The surface that the binder covered on its target, a PqqD family protein from Bradyrhizobium, combined strands bearing aliphatic and aromatic side chains with a leucine-rich helical segment. Glutamates on both parts offered partners for charged and polar groups.

Target sequence: MALTTTVPQLISQQFDSEVVLANYQNGVYYNLDGSAAQIWLGLKANRTVEEIARALADTTGDDPASIAQAVQAFTDSMLAEGLIAEGTADARLETWAPVLSGAFVTPEFQRFDNLRELLLMDPVHDAGEEGWPLREPHDG

The starting design was a helical minibinder of 82 residues: SLYERLGFSKQAYYQANIVVEYFLLEAAKIDSPKDRRKYLEYIAGQFQKQMEKAKKKGSPKAKKKYQTYYLARYILQRILAQ

Folding the sequences together gives this model.
Amino acid sequence: MALTTTVPQLISQQFDSEVVLANYQNGVYYNLDGSAAQIWLGLKANRTVEEIARALADTTGDDPASIAQAVQAFTDSMLAEGLIAEGTADARLETWAPVLSGAFVTPEFQRFDNLRELLLMDPVHDAGEEGWPLREPHDG
Amino acid sequence: SLYERLGFSKQAYYQANIVVEYFLLEAAKIDSPKDRRKYLEYIAGQFQKQMEKAKKKGSPKAKKKYQTYYLARYILQRILAQ
């Protein structure tokens, strides 16, 4: 089963070398930078975990075995968090290579659970306000 | 970039873009282009209300919310100007 970055209820945006993932169903969003962002972008380009790990080792010059282990572990953590899924692979990009400077850093994602508040999905926040925009507009 | 010139956080800028995209996706469910624009104008008004509310509170958490809503309103207004 191939891995996909196309996950229902999950929206992604890239800002320079960082990636933000937002799950609008549970109001959680994530920030990926450095190696974490490049792994996710490699998956989005339909590269295998092995291809991504090899590219990161080539780019950084660091130990390939250590990088392969880290990429696999991070991929597993993204699967567990629902940031990627098993399914129909994303379209393969003709070219892709990681954009990193410096030594390889163990990938991690930052998790933030305040998106619900910003979208006014918290029932306490909605008190006393008009039908706030998490619903269809009221046209009459 | 505007958020850098304002001294606002990168995180507020990311959050603002995510918030705007959510409401654009909700707006896309509206069939009438006129009603779609009307919905988004209402949302921009709500961003203004929320940023003013956050400014009034002034706590550290509210200051972060202020930045997000300021940027969200700015982004959405630019989209509406197209």

Its second helix supplied most of the interface, covering target Phe15, Val20 and Ala22 on the strands and Leu115, Leu118 and Leu119 on the helical segment, with support from its third and fourth helices. Each candidate was made from the current lead, initially the starting design, and compared with it. All structures and changes in binding came from computation, not experiment.

## Candidate 1: Gln11Arg

Gln11Arg, in the binder's second helix, was predicted to be tolerated, with no clear change in binding. The glutamine had only grazed target Tyr29 and Phe112, whereas the arginine rested against Phe112. The binder moved, bringing its Phe23 against target Met121, but these contacts yielded no evident benefit, and the mutation was not kept.

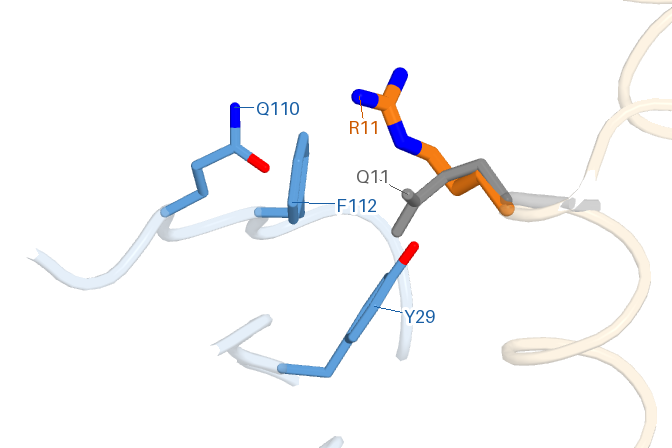
Gln11Arg beside target Tyr29, Gln110 and Phe112, with the old side chain in gray, the new one in orange and target residues in blue. The close-ups each come from a single predicted structure, whose polar contacts are dashed; some don't hold up in repeat predictions, and the text doesn't count them.

## Candidate 2: Asn17Leu

Asn17Leu was predicted to impair binding severely. Both side chains lay against target Phe15 from the second helix, but binder Ile18 lost contact with target Gln13, and binder Thr68 with target Leu118. Leucine would ordinarily suit an aromatic neighbor, and these modest changes did not fully explain so large a penalty.

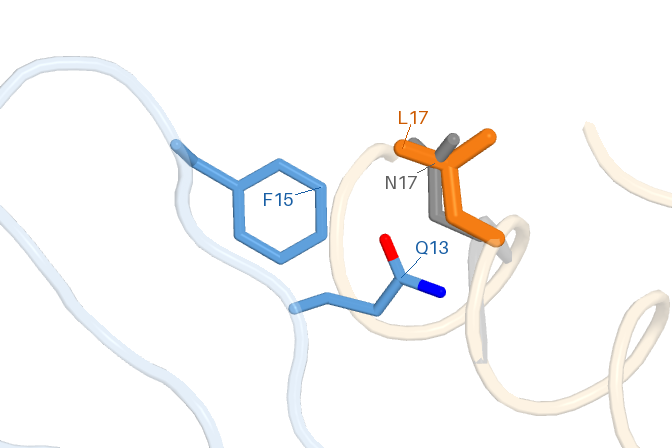
Asn17Leu with target Gln13 and Phe15.

## Candidate 3: Leu25Val

Leu25Val, further along the second helix, was expected to leave affinity about the same. The shorter valine scarcely reached target Ile11, on which the leucine had rested, while binder Ile18 exchanged target Gln13 for Tyr29. Close contact with Ile11 thus appeared dispensable or readily offset. The current lead retained leucine.

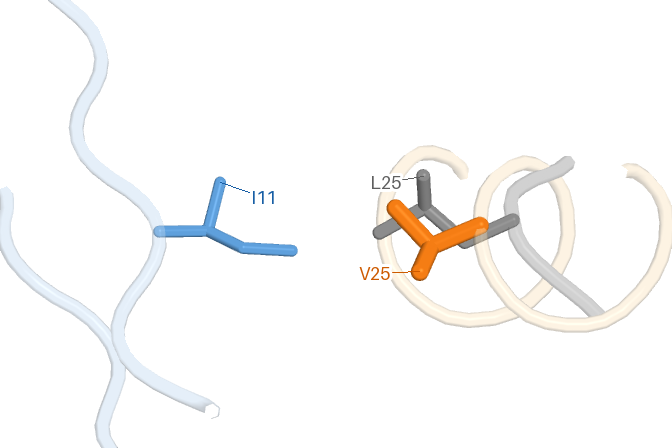
Leu25Val next to target Ile11.

## Candidate 4: Lys29His

The predicted effect of Lys29His was neutral. Although the binder shifted, neither residue made lasting contact with the target from this second-helix position, which probably explained the indifference. The mutation was not carried forward.

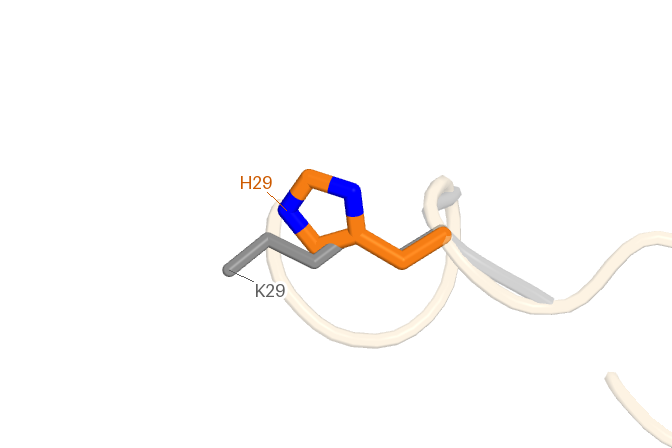
Lys29His, with the old binder laid onto the new pose and no target residue near enough to be drawn.

## Candidate 5: Phe23Leu

Phe23Leu, also in the second helix, was expected to reduce affinity. The phenyl ring had leaned on target Leu119, whereas the smaller leucine found no stable partner. The hydrogen bond from binder Tyr69 to the backbone of target Leu118 also disappeared, suggesting that the ring helped seat the target's helical segment.

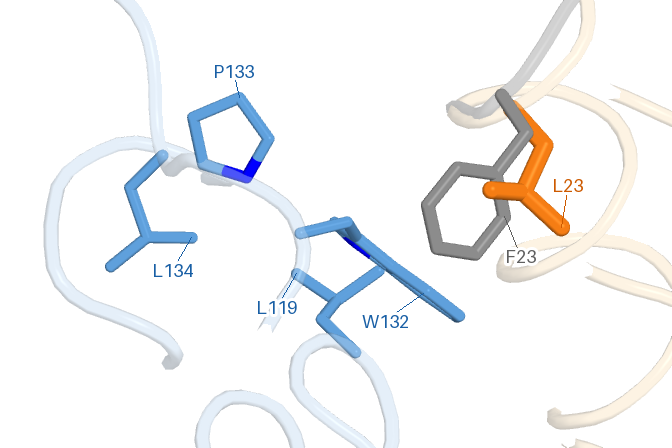
Phe23Leu with target Leu119, Trp132, Pro133 and Leu134.

## Candidate 6: Ile43Val

In the third helix, Ile43Val was predicted to make little difference to binding. Valine touched target Trp132, where isoleucine had made no persistent contact. An added hydrophobic contact was apparently not sufficient in itself, and the starting design remained the current lead.

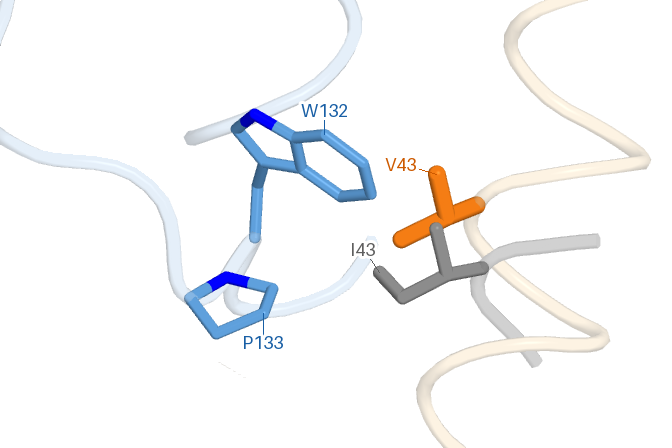
Ile43Val near target Trp132 and Pro133.

## Candidate 7: Tyr22Asp

Tyr22Asp was predicted to be highly damaging. From the second helix, the tyrosine had contacted target Tyr24 and Leu119. The variant could not be placed reliably on the target, so its contacts were unknown, but replacing a broad ring with a short, charged group plausibly removed packing and left a carboxylate facing nonpolar surface.

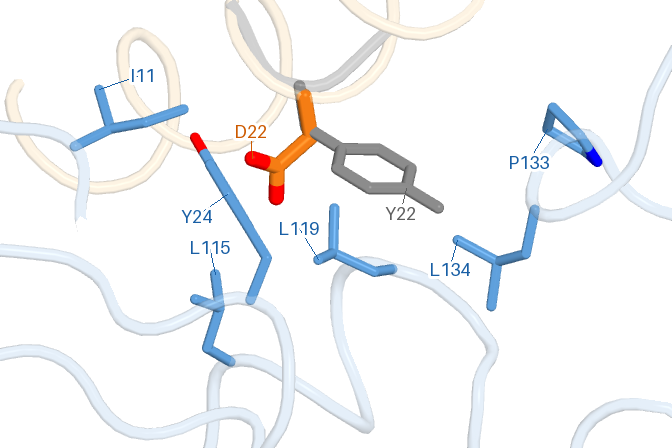
Tyr22Asp, with the variant laid onto the earlier design's pose, among target residues including Ile11, Tyr24, Leu115 and Leu119.

## Candidate 8: Tyr14Ala

A reduction in affinity was expected from Tyr14Ala. This second-helix tyrosine had lain across target Phe15, Glu18 and Val20 and formed a hydrogen bond with Glu18. Alanine kept only the Phe15 contact, so the cost probably reflected lost coverage of the strands, the lost hydrogen bond, or both.

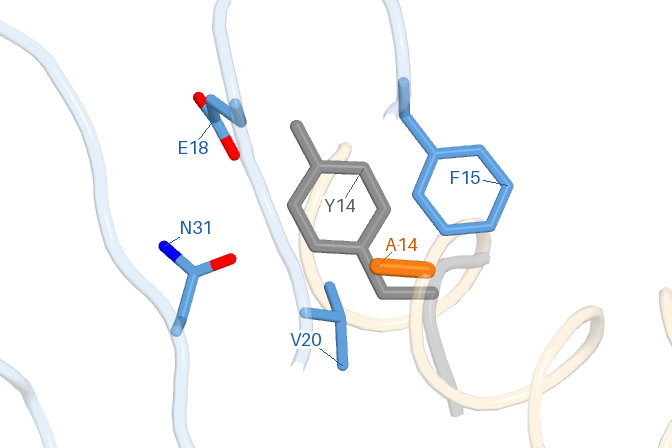
Tyr14Ala with target Phe15, Glu18, Val20 and Asn31.

## Candidate 9: Gln50Asn

Gln50Asn, in the third helix, was predicted to improve binding greatly. Glutamine had contacted target Leu120, whereas asparagine, shorter by one methylene, met Met121. The binder settled differently, its Ile18 trading target Gln13 for Tyr29 and its Glu21 withdrawing from target Ile11. Because the amide chemistry was conserved, the gain may have come from this overall refitting. The candidate became the current lead.

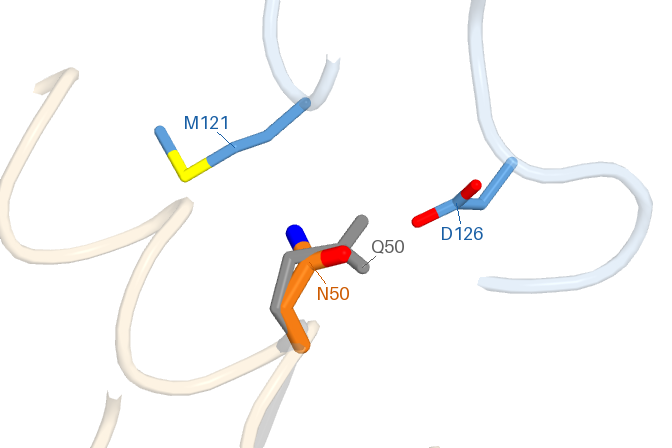
Gln50Asn near target Met121 and Asp126, with the old binder laid onto the new pose.

## Candidate 10: Gln11Arg

Gln11Arg, now on the Gln50Asn background, was predicted to impair binding sharply. In the current lead, Gln11 formed a hydrogen bond with target Tyr29 and touched Phe112; arginine kept only the latter contact. Despite some new contacts, the displaced binder also lost hydrogen bonds from its Tyr14, Gln15 and Ile18 backbone to target Glu18, Tyr29 and Tyr24, respectively. A previously tolerated mutation had probably become costly because the glutamine now belonged to a polar network.

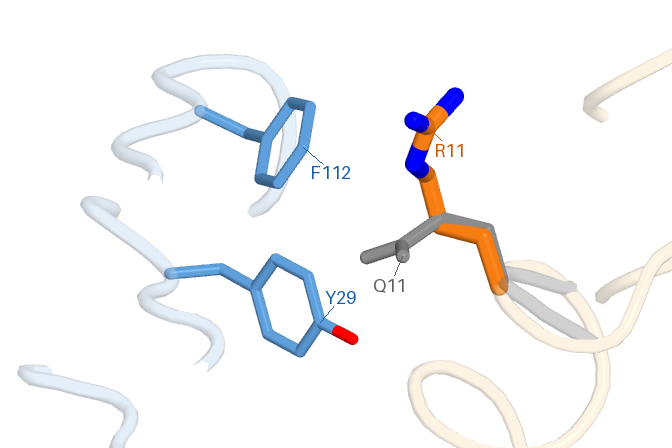
Gln11Arg beside target Tyr29 and Phe112, with the old binder laid onto the new pose.

## Candidate 11: Thr68Ile

In the fourth helix, Thr68Ile was predicted to be damaging. Either residue contacted target Leu118, but the binder moved, its Ile18 leaving target Tyr29 and its Gln15 switching its hydrogen bond from Tyr29 to target Asn114. The extra bulk may have disturbed the seating of the second helix.

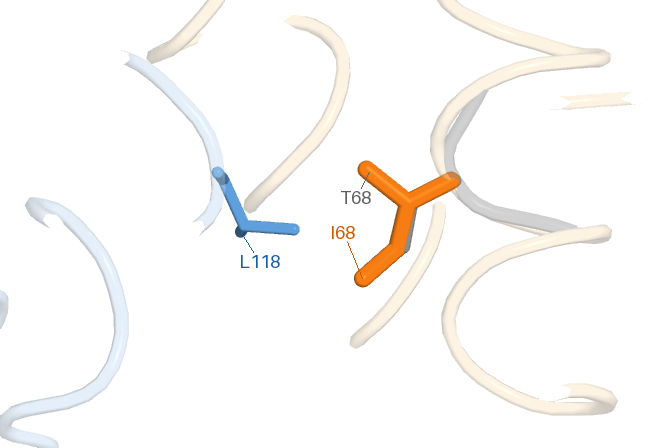
Thr68Ile against target Leu118, with the old binder laid onto the new pose.

## Candidate 12: Gln46Trp

Gln46Trp, in the third helix, was expected to reduce affinity substantially. Tryptophan preserved the contact with target Met121 and added Trp132. However, as the binder's second helix gained contacts with target Ile11, its Ile18 parted from target Tyr29 and Leu115, and its Gln15 again exchanged Tyr29 for Asn114. The large ring seemed to gain peripheral contact at the expense of central packing.

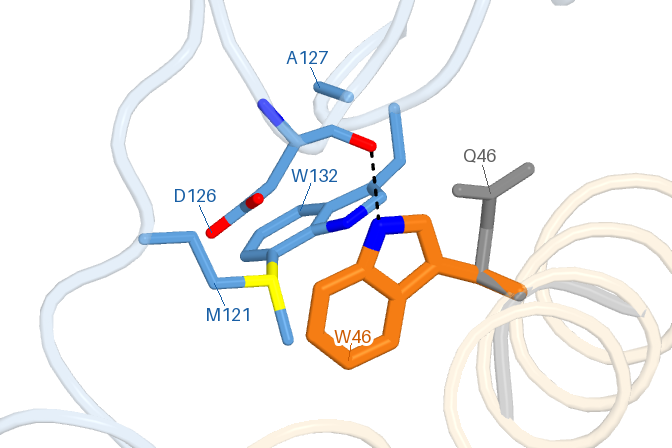
Gln46Trp with target Met121, Asp126, Ala127 and Trp132, the old binder being laid onto the new pose.

## Candidate 13: Gln15Glu

Gln15Glu, in the second helix, was expected to enhance affinity. With an adjustment of the pose, glutamate retained the packing against target Tyr29 and Leu118 and the hydrogen bond to Tyr29, while adding another to target Asn114. A carboxylate accepts hydrogen bonds at both oxygens, which may have let it hold both of the partners between which glutamine had switched. Gln15Glu/Gln50Asn became the current lead.

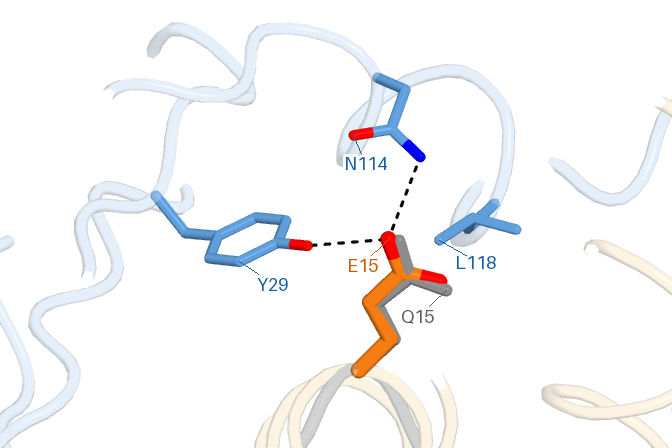
Gln15Glu with target Tyr29, Asn114 and Leu118.

## Candidate 14: Glu15Phe

At the same position, Glu15Phe was predicted to be severely damaging. The ring met target Tyr29 and Leu115 but could not reproduce the hydrogen bonds to Tyr29 and Asn114. In the altered pose, binder Ile18 also lost its hold on target Tyr24 and Tyr29. The order of glutamate, then glutamine, then phenylalanine suggested that this site rewarded hydrogen-bond acceptors over hydrophobic bulk.

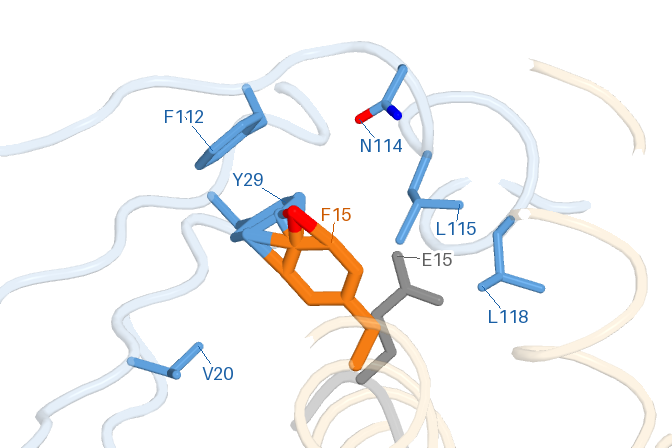
Glu15Phe among target Val20, Tyr29, Phe112, Asn114, Leu115 and Leu118.

## Candidate 15: Glu21Thr

Glu21Thr, in the second helix, was predicted to impair binding markedly. Glutamate had merely brushed target Ile11, Gln13 and Tyr24, whereas threonine sat against Val20 and Tyr29 in a rearranged complex. Binder Lys10 transferred its salt bridge from target Glu18 to Asp33, and binder Gln11 lost target Tyr29 and Phe112. The glutamate may therefore have helped set the helix's alignment despite making little contact itself.

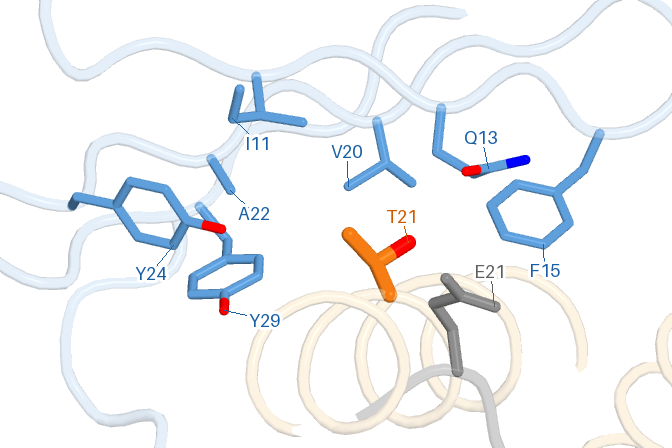
Glu21Thr with target residues including Ile11, Gln13, Val20, Tyr24 and Tyr29.

## Candidate 16: Tyr14Arg

Tyr14Arg was expected to reduce affinity. Arginine formed a salt bridge with target Glu18 and kept the contacts with Val20 and Asn31, but not Phe15. The binder also shifted, separating its Phe47, Asn50 and Tyr69 from target Met121. Together with the alanine variant, this suggested that tyrosine was favored for combining aromatic packing with a hydrogen bond.

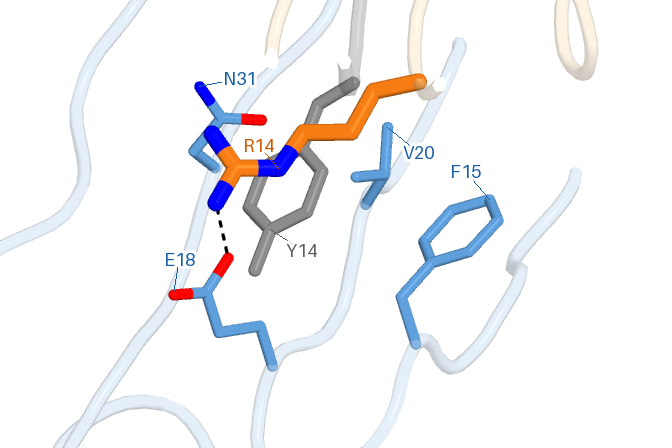
Tyr14Arg with target Phe15, Glu18, Val20 and Asn31.

## The final design and the target's preferences

The best design, Gln15Glu/Gln50Asn, had a confidently modelled interface and was predicted to bind far better than the starting design.

Final sequence: SLYERLGFSKQAYYEANIVVEYFLLEAAKIDSPKDRRKYLEYIAGQFQKNMEKAKKKGSPKAKKKYQTYYLARYILQRILAQ

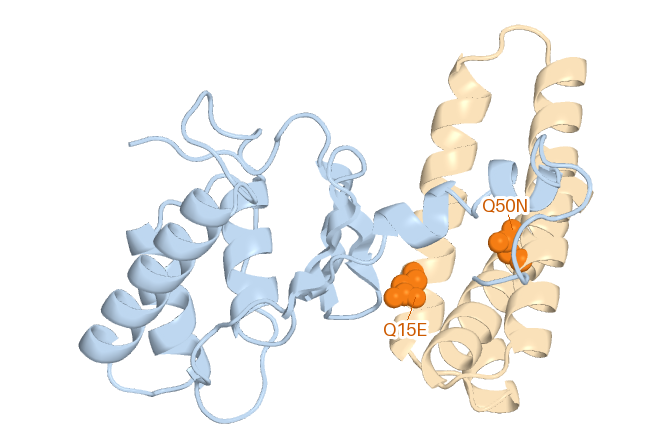
The whole final complex, with the target in pale blue, the binder in pale orange and the side chains that differ from the start as orange spheres.

The predictions favored a binder whose second helix carried the interface, with aliphatic Ile18 and Val19 on the hydrophobic center, although neither was mutated. Aromatic residues were preferred around them: Tyr14 against target Phe15 and Glu18, Tyr22 against target Tyr24 and Leu119, and Phe23 against target Leu119 and Met121. Polar side chains suited binder positions 11 and 15, with glutamine bonding to target Tyr29 and glutamate to both Tyr29 and Asn114. On the supporting helices, compact Asn50 was favored beside target Met121 and Thr68 beside target Leu118. Untested salt bridges joined binder Lys10 to target Glu18, and binder Lys61 and Lys65 to target Glu117.

Binder positions 25, 29 and 43 tolerated the substitutions tried. The predictions argued against removing the interface aromatics, replacing Glu21 with threonine, introducing arginine at position 11 once its hydrogen bond had formed, or putting bulkier hydrophobic groups at binder positions 15, 17, 46 and 68.